Editing a nanobody against an alphaproteobacterial aminotransferase-fold enzyme

The starting design was a nanobody of 122 residues, set against a mostly helical surface of an aminotransferase class I/II-fold pyridoxal phosphate-dependent enzyme from Alphaproteobacteria.

Starting nanobody: QVQLVETGGGLVQAGGSLRLSCAASGNISSIDIMGWYRQAPGKQRELVAAITSKGRTDYADSVQGRFTISRDNAKNAVYLQMNSLTPEDTAVYFCNAEILLRGRGPSFEDYWGQGTQVTVSS

Target, possibly one domain of the enzyme: VVAGVRAALRHLKADGAPRRALAARAASIKAGMQRLRLPVLPSPSHILPVMIGDAATARAVTDALMDEHGVYIQPVNFPTVPRGTERLRVTPTPLHSDDDEDHLLQALAAVWADNADWRRFSAAALRTVEPA

Computed backbone of the complex, before any changes:
Amino acid sequence: VVAGVRAALRHLKADGAPRRALAARAASIKAGMQRLRLPVLPSPSHILPVMIGDAATARAVTDALMDEHGVYIQPVNFPTVPRGTERLRVTPTPLHSDDDEDHLLQALAAVWADNADWRRFSAAALRTVEPA
Amino acid sequence: QVQLVETGGGLVQAGGSLRLSCAASGNISSIDIMGWYRQAPGKQRELVAAITSKGRTDYADSVQGRFTISRDNAKNAVYLQMNSLTPEDTAVYFCNAEILLRGRGPSFEDYWGQGTQVTVSS
Repeated sequence: VVAGVRAALRHLKADGAPRRALAARAASIKAGMQRLRLPVLPSPSHILPVMIGDAATARAVTDALMDEHGVYIQPVNFPTVPRGTERLRVTPTPLHSDDDEDHLLQALAAVWADNADWRRFSAAALRTVEPA
Repeated sequence: QVQLVETGGGLVQAGGSLRLSCAASGNISSIDIMGWYRQAPGKQRELVAAITSKGRTDYADSVQGRFTISRDNAKNAVYLQMNSLTPEDTAVYFCNAEILLRGRGPSFEDYWGQGTQVTVSS
């Protein structure tokens, strides 16, 4: 058994390839969300926050994503964020495939198209967080 | 490829009612969201009401309780019942349709009508 060889392979992947793959995947998902006009917030990290703007709507969106599409996205509610700025936290990984990304974007698009409350609350919430 | 035609606008006295209609025609498989926007002179176009293919609705705060949006999916038509009208409702009202293109790399296409004038006199 060659434990040193497996450690060396993991080391080679950790030096840059997974970080570059993560950044590329995050950018690709963000571009897809922007193409769909989803209310994605700026983020300094690979995590992609998507504005909801209402706690009940965040629960409904999260439930629809899971129940109808098999996609779990972590919601973030008060007190972690201020009331009226509830959001989803989309967390890409470097192991996500193009098919995983497409599945995610299809799910988000379908729920966004069917949830008029999400569209309304997110627009209102974005006005409160934008600079004057 | 998709054309939206609004009808039902006109002049009405304050407190009165109007019903706007919009029908979509052309090469349409399905429309995901239909809605009404309005634009008063010197102002930006604003959402009035939207309705999804499953019937979920959303309204601007200024019209909540006075306006009712509905749709007929078989006819690709959307309607706006406007009650208790005030002069502040005076605007050109535009029909909007959004179609989700569900292929690889999904996106939305927007379609707009030419608009219909609603004028509410005091």

Residues are numbered sequentially along each chain, not by an antibody scheme. Every structure and change in binding described here was predicted by computation, and none was measured.

Of the nanobody's three binding loops, CDR3 covered the most ground. Its Leu100, Pro106 and Phe108 lay on a nonpolar patch formed by target Leu36, Leu105, Ala109, Trp112 and Ala113, while its Glu98, Arg104 and Asp110 made salt bridges with target Arg119, Asp99 and Arg37, respectively. CDR1 rested against target Ala113 and Arg119, and CDR2 gathered around target Asp114 and reached Ala116 and Arg120. Each trial made one edit to the baseline, the best nanobody so far, and was judged against it.

The first trial changed serine 53 to arginine in CDR2, and predicted binding stayed about level. Neither side chain made a lasting contact with the target, so the added length and positive charge apparently found no partner. Serine was kept.

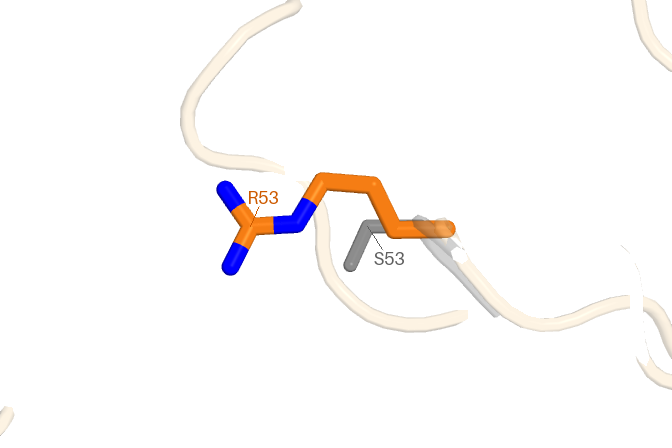
Serine 53 to arginine, with the old side chain gray and the new one orange; target residues, blue in close-ups, are too distant to appear. Only one of the repeated predictions is pictured each time, with dashes for its possible hydrogen bonds; a bond that most other predictions lack is treated as absent in the text.

Changing leucine 100 to asparagine in CDR3 seemed to hurt predicted binding badly. Leucine had rested on target Ala109, whereas the variant could not be placed reliably. An alanine's methyl group offers an amide no hydrogen bond, so burying a polar side chain there was probably costly. The edit was dropped.

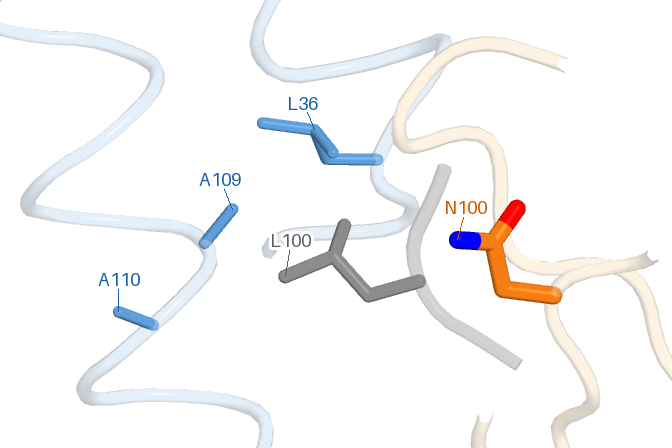
Leucine 100 to asparagine, overlaid on the baseline pose, with target Leu36, Ala109 and Ala110.

With the edit of serine 107 to threonine in CDR3, the target was expected to be held more tightly. Both residues only grazed target Arg35 and Leu36, so these contacts did not explain the gain. Threonine keeps the hydroxyl and adds a methyl branch near the backbone, which may have steadied the loop. This variant became the baseline.

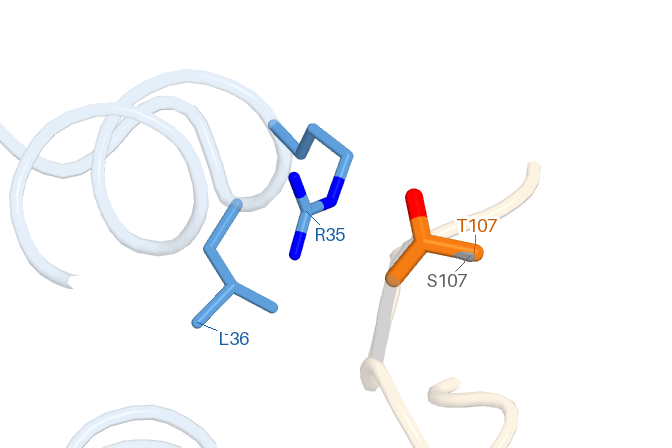
Serine 107 to threonine, beside target Arg35 and Leu36.

When the next trial changed aspartate 32 to asparagine in CDR1, computed binding fell sharply. Aspartate had lain against target Ala113, and with asparagine no dependable complex emerged. The two are nearly the same shape, which pointed to charge or hydrogen bonding, although the contact with alanine accounted for neither. Aspartate stayed.

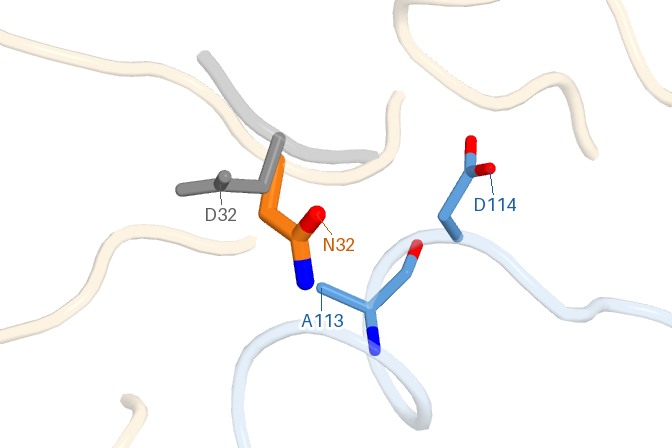
Aspartate 32 to asparagine, overlaid on the baseline pose, with target Ala113 and Asp114.

The change of arginine 102 to glutamate in CDR3 appeared to do great harm to modelled binding. Arginine had been linked to target Gln106 by a backbone hydrogen bond, and the variant's placement was uncertain. That bond alone did not explain a need for arginine, but the nearby target Asp98, Asp99 and Asp102 may have repelled a new negative charge. The baseline stood.

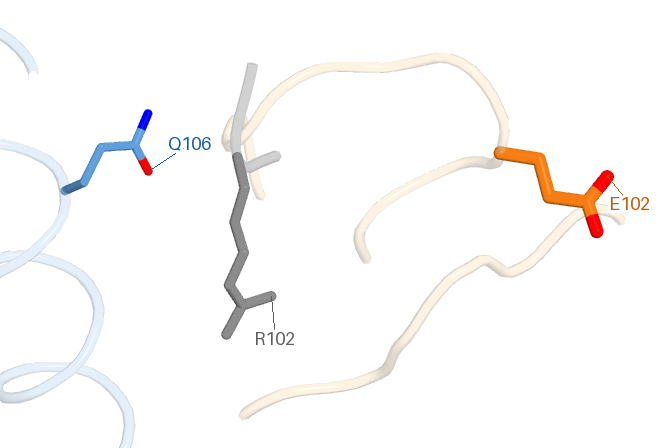
Arginine 102 to glutamate, overlaid on the baseline pose, with target Gln106.

Editing isoleucine 33 to serine in CDR1 was predicted to leave the target held far more weakly. Isoleucine had fitted against target Ala113 and Arg119, while serine gave no trustworthy arrangement. A small polar residue probably could not replace that nonpolar surface, and isoleucine was retained.

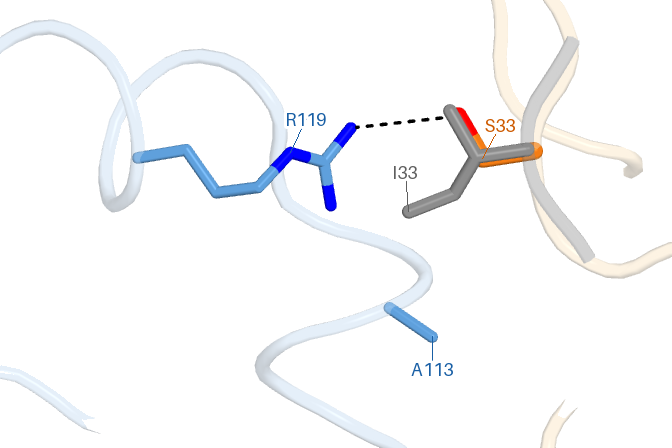
Isoleucine 33 to serine, beside target Ala113 and Arg119.

Back in CDR3, changing leucine 100 to phenylalanine sent predicted binding steeply down. Leucine's contact with target Ala109 gave way to an unresolved interface, so leucine stayed. Together with the asparagine result, this suggested that the position needed the right size and shape as well as a nonpolar side chain.

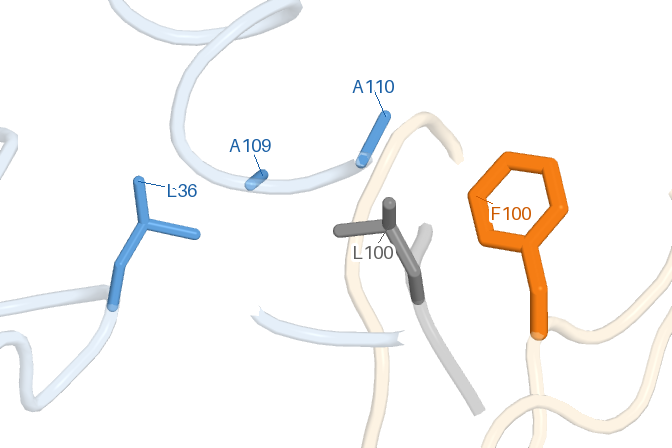
Leucine 100 to phenylalanine, overlaid on the baseline pose, with target Leu36, Ala109 and Ala110.

The edit of proline 106 to isoleucine in CDR3 looked very damaging to computed binding. Proline had nestled against target Leu36, Leu105 and Gln106, but the variant could not be positioned with confidence. Isoleucine is also nonpolar, so the loss more likely reflected proline's compact ring or its restraint on the backbone. The edit was discarded.

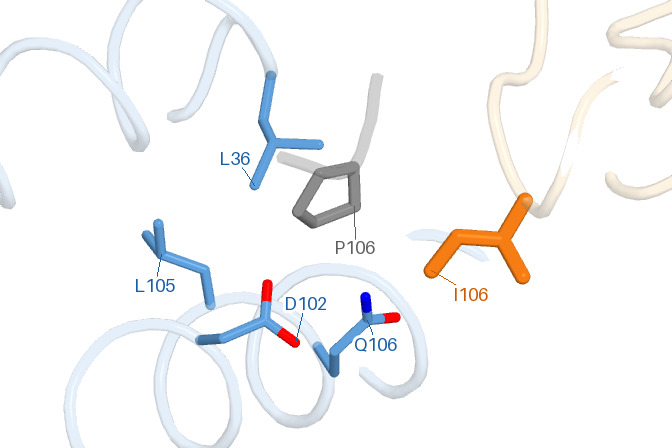
Proline 106 to isoleucine, overlaid on the baseline pose, with target Leu36, Asp102, Leu105 and Gln106.

Had the change of phenylalanine 108 to aspartate been adopted, the predicted hold on the target would have been much weaker. This CDR3 residue had pressed against target Leu36, Trp112 and Ala113, with a backbone hydrogen bond to Arg37. Aspartate yielded no convincing complex, plausibly because it removed the ring and brought a charge to a nonpolar patch.

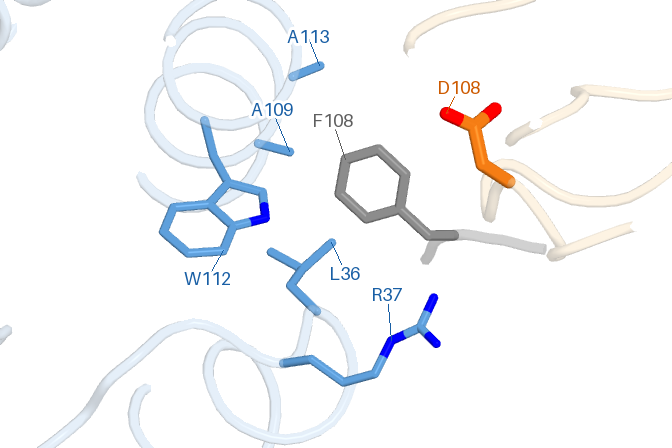
Phenylalanine 108 to aspartate, overlaid on the baseline pose, with target Leu36, Arg37, Ala109, Trp112 and Ala113.

When a trial changed aspartate 58 to tryptophan in CDR2, predicted binding rose sharply. Aspartate had touched target Ala116 and Arg120, forming a salt bridge with the latter. Tryptophan gave up the bridge but lay against both residues and also reached target Arg119, which binder Ile33 ceased to contact. A broad aromatic ring can cover an alanine and lie along arginine side chains, and this probably outweighed what was lost. Trp58 joined Thr107 in the baseline.

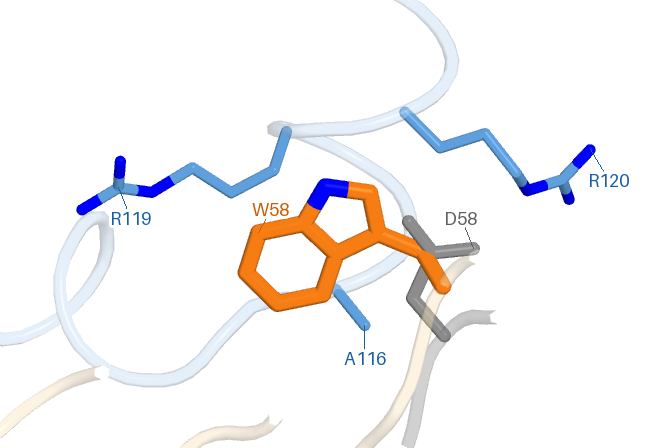
Aspartate 58 to tryptophan, beside target Ala116, Arg119 and Arg120.

Changing phenylalanine 108 to glutamate seemed to hurt modelled binding severely. In this baseline, phenylalanine still met target Leu36, Trp112 and Ala113, and its backbone was hydrogen bonded to that of target Arg35. The variant had no well-defined placement and was set aside. Although longer than aspartate, glutamate presumably posed the same problem of a charge replacing a ring.

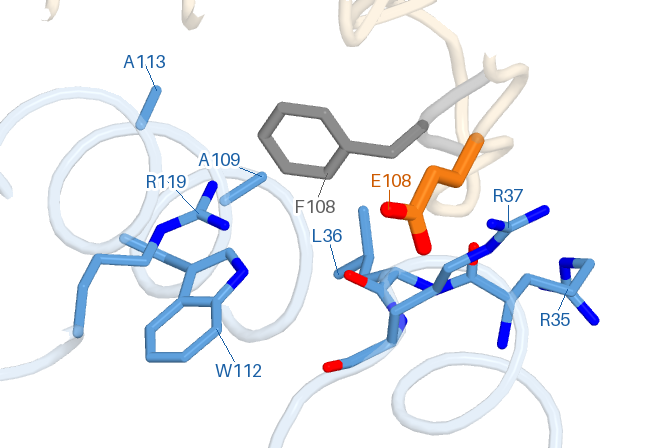
Phenylalanine 108 to glutamate, overlaid on the baseline pose, with target Arg35, Leu36, Arg37, Trp112 and Ala113.

With the edit of phenylalanine 108 to tyrosine, the target was expected to be held far more loosely. Tyrosine preserved the ring that had met target Leu36, Trp112 and Ala113, yet gave no reliable complex. Its extra hydroxyl may have lacked room or a hydrogen bond partner. All three replacements had added polarity at this nonpolar site, and phenylalanine remained.

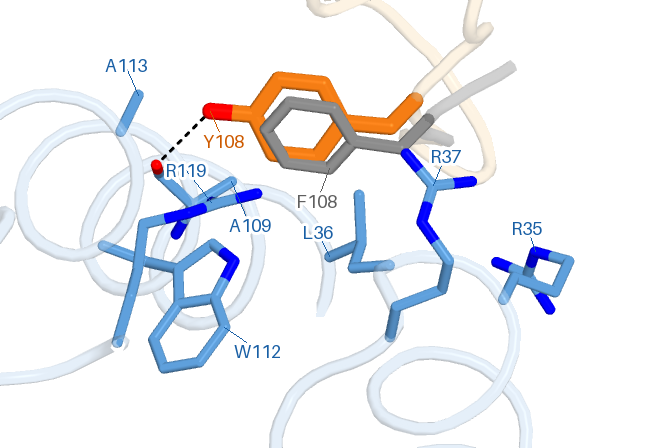
Phenylalanine 108 to tyrosine, among target residues including Leu36, Ala109, Trp112 and Ala113.

On changing proline 106 to glycine, computed binding went down a long way. Proline's packing against target Leu36, Leu105 and Gln106 was replaced by a backbone hydrogen bond to Arg35. Binder Ile33, Arg102 and Arg104 gained contacts with target Arg119, Ala109 and Asp98, respectively. However, backbone hydrogen bonds were lost from binder Arg102 and Gly103 to target Gln106, and from binder Gly105 to target Asp102. Proline, which was kept, thus seemed to shape the surrounding loop in a way that neither glycine nor isoleucine could.

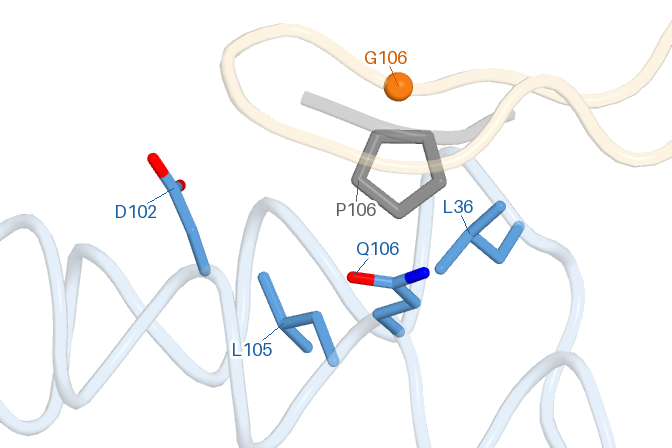
Proline 106 to glycine, beside target Leu36, Asp102, Leu105 and Gln106.

The change of threonine 57 to leucine in CDR2 appeared to do next to nothing to predicted binding. Either residue merely brushed target Ala116, so the extra nonpolar surface probably had little to cover. Threonine stayed.

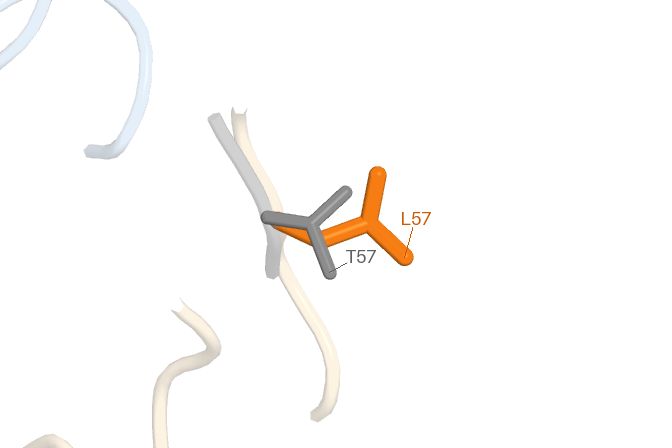
Threonine 57 to leucine, with no target residue near enough to be drawn.

Adopting the edit of glutamate 98 to proline in CDR3 would have greatly loosened the modelled hold on the target. Glutamate had formed a salt bridge with target Arg119, and the variant's position was left in doubt. Proline both removed the charge and constrained the backbone at the base of the loop, and either could have been responsible. It was not carried forward.

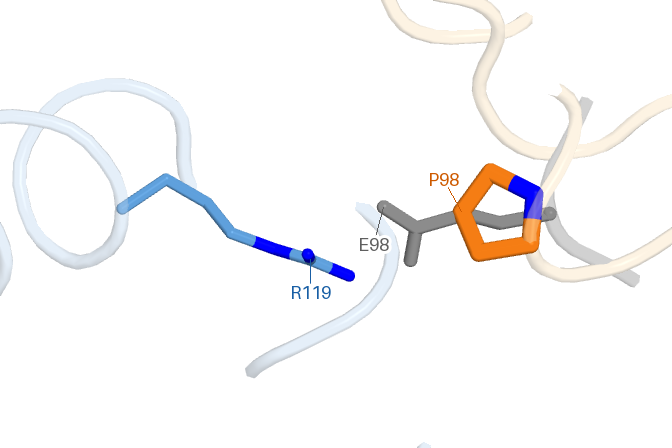
Glutamate 98 to proline, overlaid on the baseline pose, with target Arg119.

With the change of lysine 54 to tyrosine in CDR2, predicted binding dropped heavily. Lysine had leaned on target Asp114, whereas tyrosine produced no credible fit. A flexible, positive side chain probably suited that acidic residue better than a bulky neutral ring did, and lysine was kept.

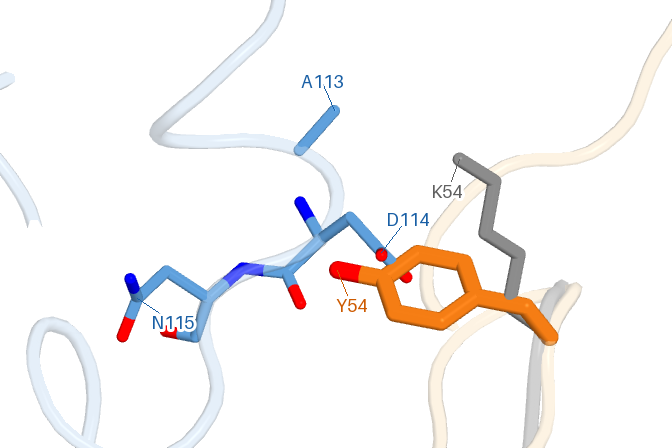
Lysine 54 to tyrosine, overlaid on the baseline pose, with target Ala113, Asp114 and Asn115.

Editing arginine 104 to glycine in CDR3 seemed to harm computed binding greatly. Arginine had made a salt bridge with target Asp99 and lain against Asp102, and without it the nanobody's placement was unclear. Glycine could supply neither side-chain contact and may also have slackened the loop. The baseline was unchanged.

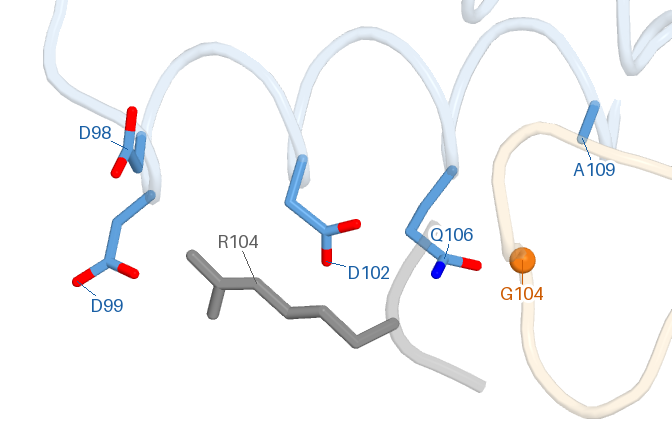
Arginine 104 to glycine, overlaid on the baseline pose, with target Asp98, Asp99, Asp102, Gln106 and Ala109.

The best design overall carried serine 107 to threonine and aspartate 58 to tryptophan, and was predicted to bind far better than the start. In its confidently modelled interface, binder Thr107 made a hydrogen bond to the backbone of target Arg35.

Final nanobody: QVQLVETGGGLVQAGGSLRLSCAASGNISSIDIMGWYRQAPGKQRELVAAITSKGRTWYADSVQGRFTISRDNAKNAVYLQMNSLTPEDTAVYFCNAEILLRGRGPTFEDYWGQGTQVTVSS

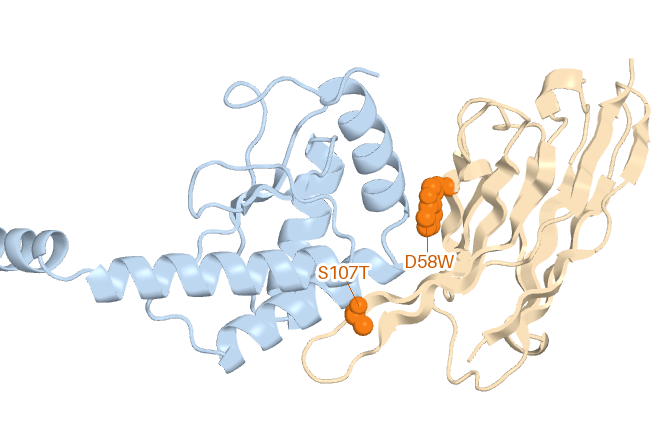
The final complex, with the target pale blue, the nanobody pale orange and its Trp58 and Thr107 side chains as orange spheres.

The predictions favored a binder with closely fitted nonpolar residues at the center: Phe108 against target Leu36, Trp112 and Ala113, Leu100 against target Ala109, and Ile33 against target Ala113. They also favored Pro106 on target Leu36, Leu105 and Gln106, in a loop making backbone hydrogen bonds to target Asp102 and Gln106. Threonine was preferred to serine at binder position 107, and tryptophan to aspartate at 58, facing target Ala116, Arg119 and Arg120.

Around that center, the favored design matched charges. Binder Arg102 and Arg104 lay toward the target's acidic stretch, binder Lys54 and Arg56 joined Thr52 at target Asp114, and binder Glu98 and Asp110 paired with target Arg119 and Arg37, though Thr52, Arg56 and Asp110 were never varied. The binder edits predicted to be worth avoiding were added polarity at 33, 100 or 108, a bulky ring at 100, loss of proline at 106, and the replacements that removed or reversed charge at 32, 54, 98, 102 or 104. Those tried at 53 and 57, which scarcely reached the target, made little predicted difference.